# Designing a minibinder against a YwqK family antitoxin

The target is a toxin-antitoxin system YwqK family antitoxin from Aureivirga.

Target sequence: MKKVLFTISVLIGLGLSAQTKEPTYEKNEDLVKVTYYHDNGEVREQGFFKDKRLHGTWVKYNSNGEKVTLGNYYNGKKVGKWLFWQDDVLKEVNYDNNQVASVSKWKEASKVAYK

Starting binder sequence: EEELQELRQMVQRMVQFNLANDPRAAKIFLRRLMQEVQQGGISKEEAKKLLKLFKQKVRQARAQQGQEGEESEDEQEAEEFLQQ

Every structure and binding outcome described here comes from computation rather than experiment.

1. In the computational screen, M10F with R24F is predicted to weaken binding. In the starting binder, M10 on helix 1 rests against target W106, while R24 on helix 2 lies against target W85, forms a salt bridge with E66 and hydrogen-bonds to the K67 backbone. Phenylalanine can make neither polar interaction. The mutant has no reliable docked structure, however, so the cause is uncertain, and the starting design remains the parent sequence.

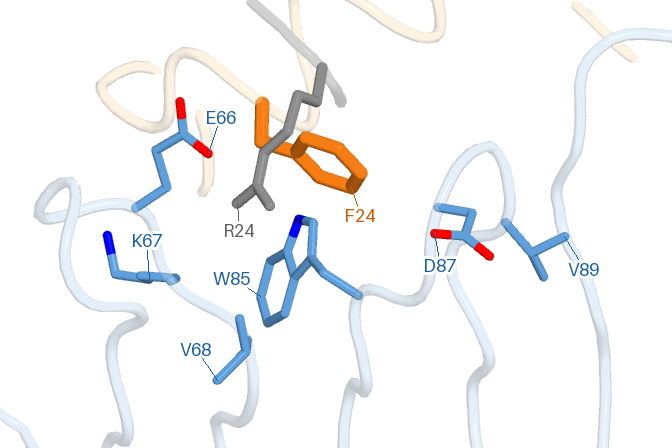
R24F near target E66, K67 and W85, with the old side chain gray, the new one orange and target residues blue. Here and below, any dashes link polar atoms that lie close in one sampled model; some don't hold up in repeat predictions, and the text doesn't count them.

2. Carrying M10V and D22N, the mutant is probably a weaker binder than the parent sequence. Valine is shorter than methionine and may not reach target W106. Binder D22, a loop residue that only grazes target W85, loses its charge. The modelled binding position is too uncertain to separate these effects, and both mutations are dropped.

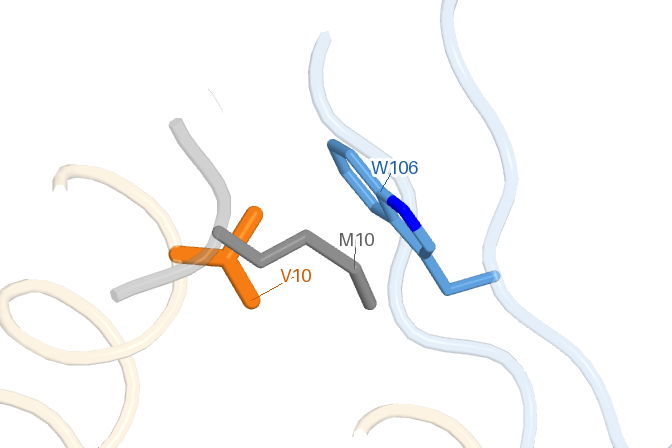
M10V beside target W106.

3. The R24Q and Q35F pair is expected to hurt binding. Glutamine at binder position 24 cannot form a salt bridge with target E66, and phenylalanine puts a bulky ring where Q35, on helix 2, meets target A109. Either could be costly, but no dependable complex emerges to show which. Neither is kept.

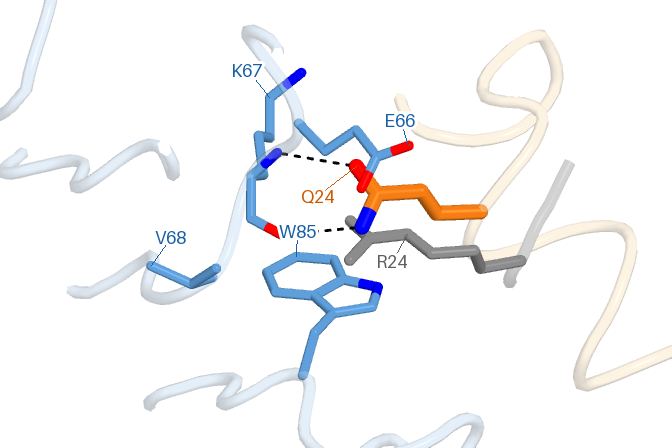
R24Q near target E66, K67, V68 and W85.

4. When D22E and Q35L are applied, contact with the target should weaken. The first lengthens the binder's acidic side chain near target W85, and the second makes the side chain beside target A109 hydrophobic. The mutant cannot be placed with confidence, which leaves the loss unexplained and the parent sequence unchanged.

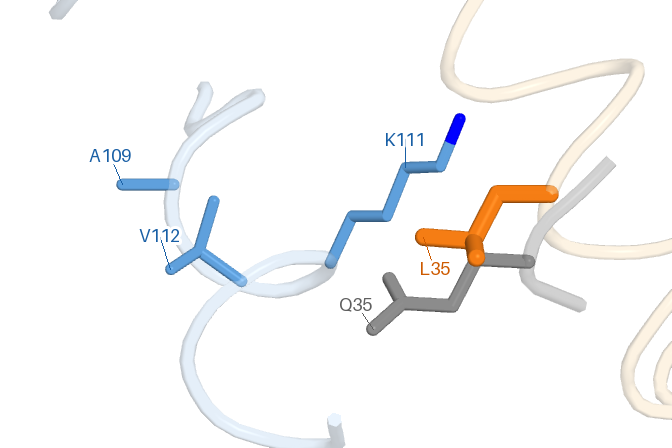
Q35L near target A109, K111 and V112.

5. For M10F with M14L, the prediction is that binding improves greatly. Binder F10 retains methionine's contact with target W106 and also reaches L90, which L14 brushes where M14 had no stable contact. Binder R13 gains target L83, although R24 loses its salt bridge with E66. A fuller hydrophobic cluster plausibly explains the gain, and suggests that R24F was the liability in mutant 1. This mutant becomes the parent sequence.

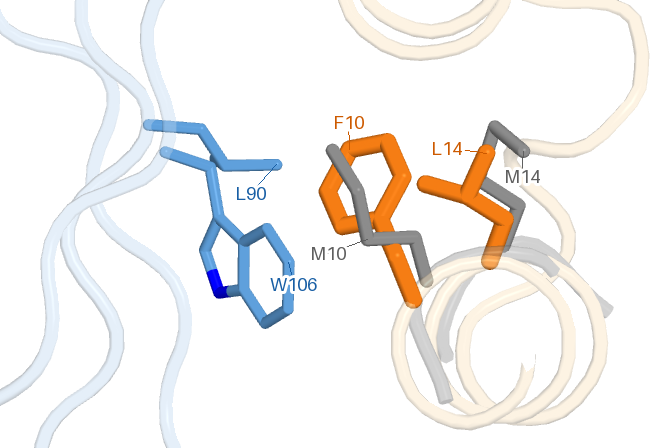
M10F and M14L with target L90 and W106.

6. In the screen, L14V with R24P is predicted to weaken binding sharply. Valine shortens the binder side chain that just reaches target L90. Proline removes the arginine that lies against target E66 and W85 and bonds to the K67 backbone, and it may also disturb helix 2. These remain inferences, since the mutant docks unreliably. It is discarded.

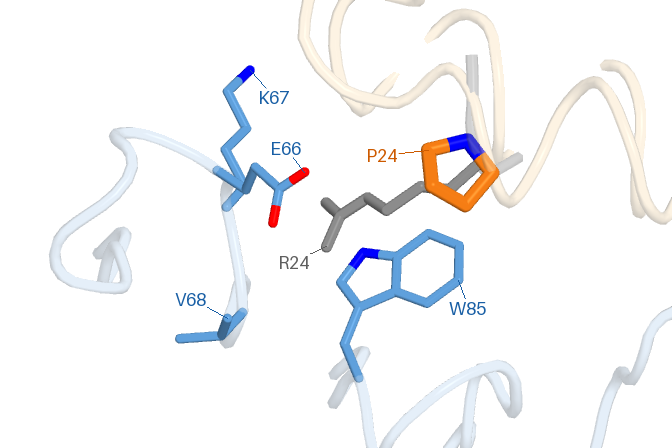
R24P, laid onto the earlier design's pose, near target E66, K67 and W85.

7. Carrying Q35S and F81L, the mutant is probably a stronger binder than the parent sequence. Binder S35 touches target A109 more lightly than glutamine does, and position 81, on helix 4, has no lasting target contact before or after. Along helix 2, K27 gains a salt bridge with target E108, and R32 meets K107 and E108. A small residue at 35 may let this helix settle better, consistent with the poorer mutants carrying phenylalanine or leucine there, though F81L may contribute. Both mutations carry forward.

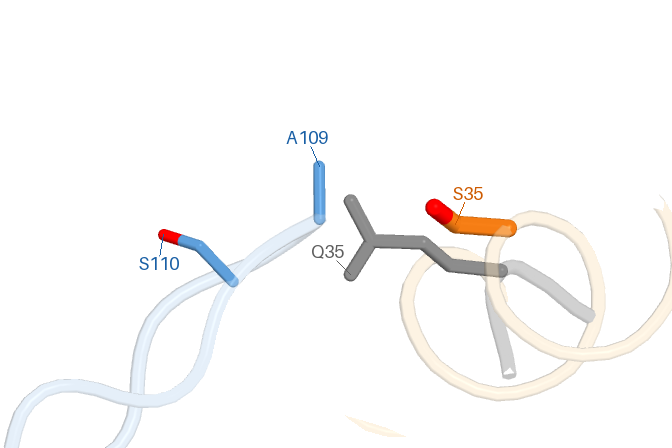
Q35S beside target A109 and S110.

8. The F10N and R31I pair is expected to hurt binding badly. Asparagine replaces the binder's ring against target L90 and W106 with a small polar group, while isoleucine cannot reproduce the salt bridge from R31 to target E108. Both losses are plausible causes, and no trustworthy structure distinguishes them. The parent sequence stands.

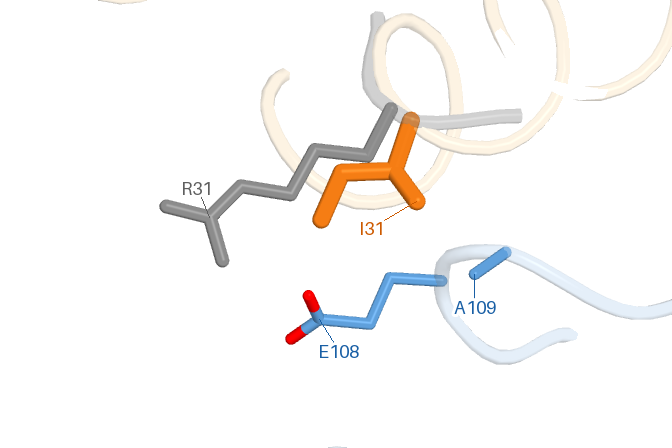
R31I, laid onto the earlier design's pose, near target E108 and A109.

9. When Q9R and R13L are applied, contact with the target should strengthen. The salt bridge to target E92 passes from binder position 13 to position 9, as does the proximity to the like-charged K81. R9 also lies against target W106, which Q9 only skims. L13 keeps contact with target L83 and E92, and binder R32 gains W106. The pair seems to preserve the charge pairing while giving L83 a hydrophobic neighbour. This mutant is the new parent sequence.

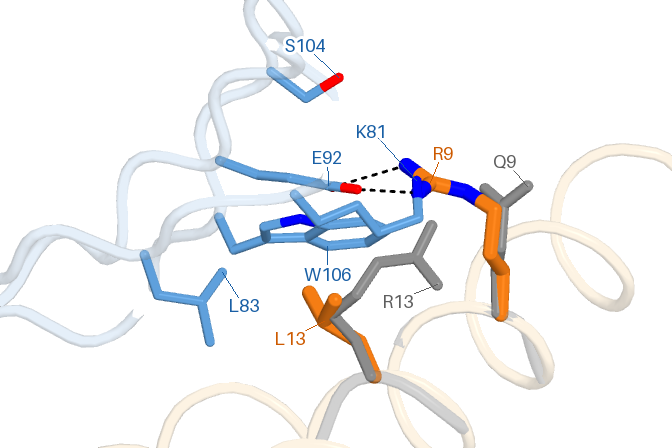
R13L and Q9R with target K81, L83, E92 and W106.

10. For R24W with E36D, the prediction is that binding deteriorates severely. Binder W24 stays on target W85 and reaches D88, V89 and L90, but gives up E66 and the K67 backbone hydrogen bond. Binder A25 and I28 lose W85, and K27 loses its salt bridge with E108, despite new contacts from L19 and R32. Since position 36 stays off the interface, the likelier cause is the large indole displacing helix 2. The mutant is set aside.

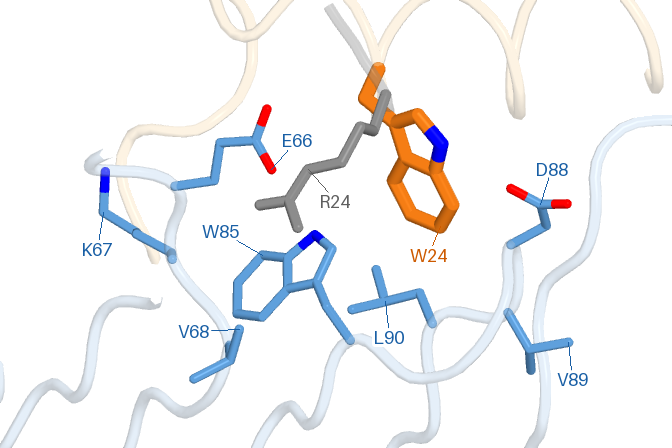
R24W among target E66, K67, W85, D88, V89 and L90.

11. In the screen, L19Q with E80A is predicted to leave binding about the same. Glutamine in the binder's loop touches target L70 as leucine does, and position 80 on helix 4 makes no persistent contact in either form. Position 19 apparently need not be hydrophobic. The parent sequence is retained.

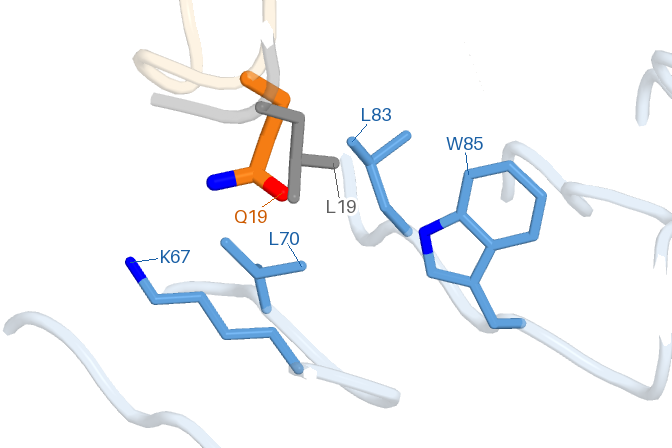
L19Q near target K67, L70, L83 and W85.

12. Carrying R32M and E70G, the mutant probably binds much like the parent sequence. Binder M32 keeps target W106 but lets go of E108, and neighbouring R31 loses its salt bridge with E108. Binder position 70 lies in a loop without stable target contacts. A flexible, uncharged chain thus seems adequate at position 32, but neither mutation is adopted.

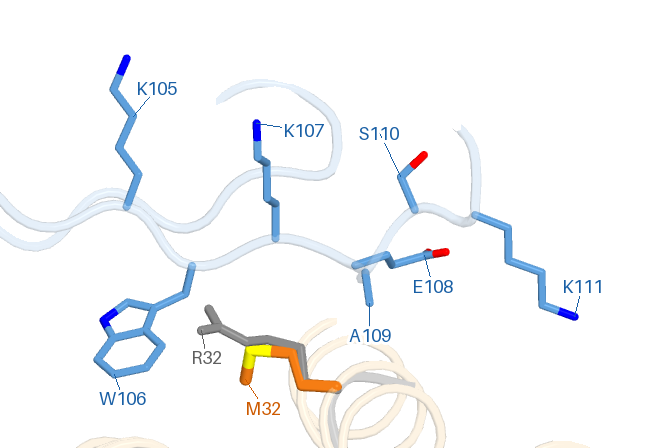
R32M near target W106, K107 and E108.

13. The R9T and R32F pair is expected to hurt binding substantially. Binder T9 loses both the salt bridge to target E92 and the contact with W106. F32 keeps W106 and trades E108 for A109 and S110. Because methionine at 32 also gives up E108 with little apparent cost, suspicion falls on the loss of R9, although the rigid ring may fit poorly too. Both are dropped.

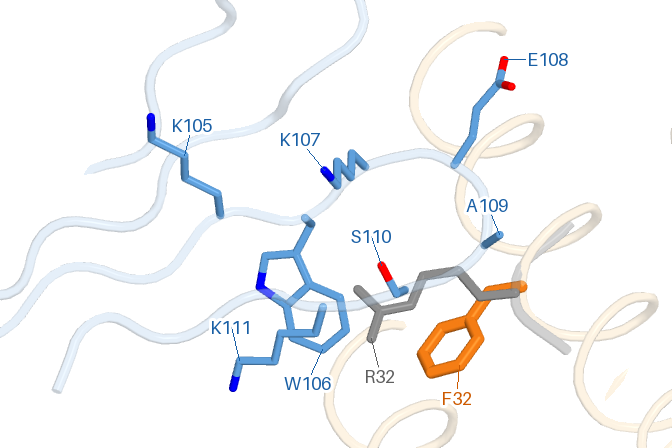
R32F near target W106, E108, A109 and S110.

14. When F10Y and L13R are applied, contact with the target should weaken. Binder Y10 still meets target L90 and W106. R13 recovers its salt bridge with E92 but again sits close to the positive K81, while binder R32 loses W106. With R9 already present, another arginine may crowd positive charge into a place better suited to leucine, though the tyrosine hydroxyl could also matter. The parent sequence stays.

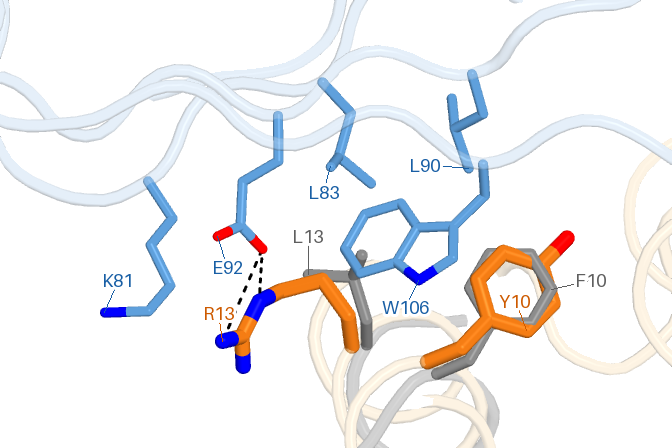
L13R and F10Y with target K81, L83, L90, E92 and W106.

15. For E6D with I28F, the prediction is that binding deteriorates markedly. The shorter binder D6 only grazes target W106, against which E6 rests. F28 keeps isoleucine's contacts with target W85, W106, K107 and E108 and extends to D88 and V89, but binder R32 loses W106 and E108. The ring may be too large for this site, so that extra contacts come at the expense of fit. Neither mutation is isolated, and neither is kept.

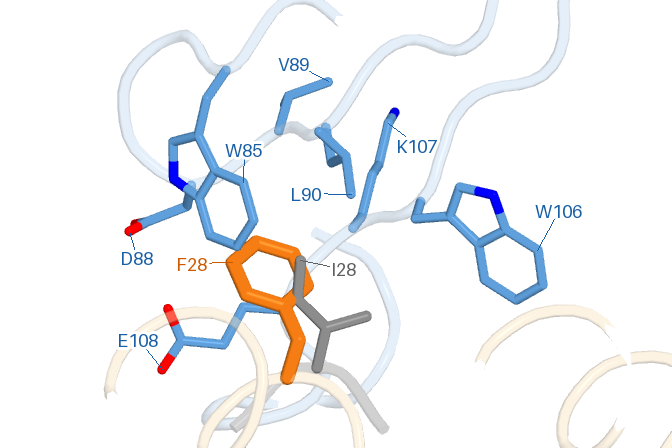
I28F among target W85, D88, V89, W106 and E108.

16. In the screen, A25Q with R32K is predicted to weaken binding greatly. Binder A25 sits against target W85, where glutamine may have too little room. Lysine preserves the charge of R32, which contacts target W106 and E108. The apparent tolerance of methionine at 32 points toward A25Q, but no convincing complex is available to confirm this. The parent sequence is unchanged.

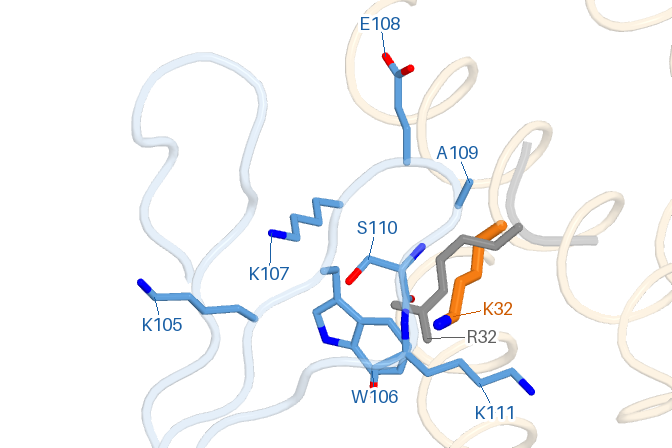
R32K, laid onto the earlier design's pose, near target W106, K107 and E108.

17. Carrying F10Y and R24K, the mutant is probably about as strong a binder as the parent sequence. Binder Y10 keeps target W106 but loses L90, and R31 loses its salt bridge with E108. K24 stays on target W85 and exchanges E66 and K67 for a salt bridge with D88 and a hydrogen bond to the D87 backbone. Lysine's ability to find new polar partners may explain why this mutant fares better than the others altered at 24. The result also makes L13R the likelier cause in mutant 14. Neither mutation is adopted.

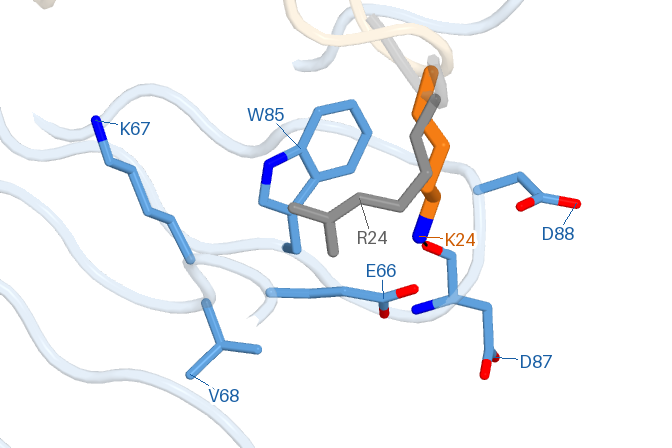
R24K near target E66, K67, W85, D87 and D88.

18. The E3L and L19E pair is expected to be roughly neutral for binding. Binder position 3 has no lasting target contact in either form. E19 retains target L70 and adds a salt bridge with K67, whose benefit may be offset by the cost of stripping water from the charges. The parent sequence is retained.

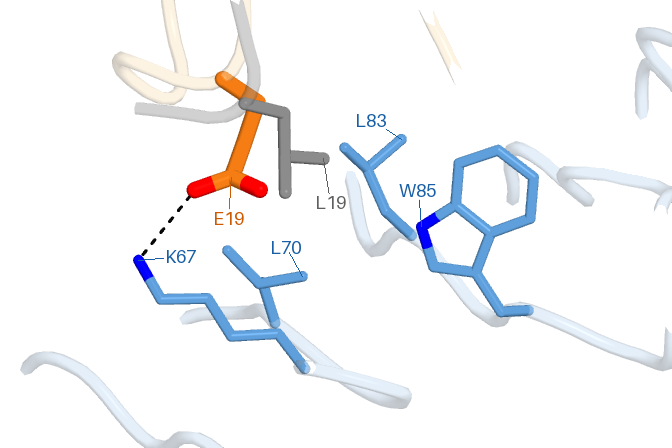
L19E near target K67, L70, L83 and W85.

The best design is mutant 9, which carries Q9R, M10F, R13L, M14L, Q35S and F81L. It has a confidently modelled interface and is predicted to bind far better than the starting design.

Final binder sequence: EEELQELRRFVQLLVQFNLANDPRAAKIFLRRLMSEVQQGGISKEEAKKLLKLFKQKVRQARAQQGQEGEESEDEQEAEELLQQ

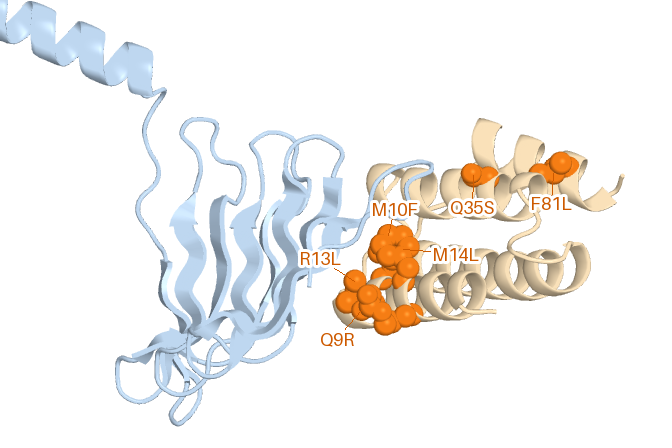
The final complex, with the target pale blue, the binder pale orange and side chains that differ from the start as orange spheres.

The predictions favor a binder that covers the target's hydrophobic strand residues and places charges around them, although paired mutations make individual assignments tentative. On helix 1, they favor an aromatic residue at 10 against target L90 and W106, with leucine beside it at 14. They also favor leucine at 13 against target L83, with arginine at 9 reaching E92. Binder E6 on target W106 and F17 on L70, K81 and L83 complete this face, though F17 is never varied.

On helix 2, the predictions favor a long, positive side chain at 24 that lies on target W85 and finds polar partners nearby. They favor alanine at 25, isoleucine at 28 between target W85 and W106, a flexible arginine or methionine at 32, and a small residue at 35. Binder K27 and R31 pair with target E108, though the R31 bridge can be lost with little predicted cost. Loop position 19 accepts hydrophobic, polar or acidic side chains.

The changes to avoid, on these predictions, are small residues at 9 or 10, a second arginine at 13, uncharged residues at 24, a larger side chain at 25, and aromatic rings at 28, 32 or 35.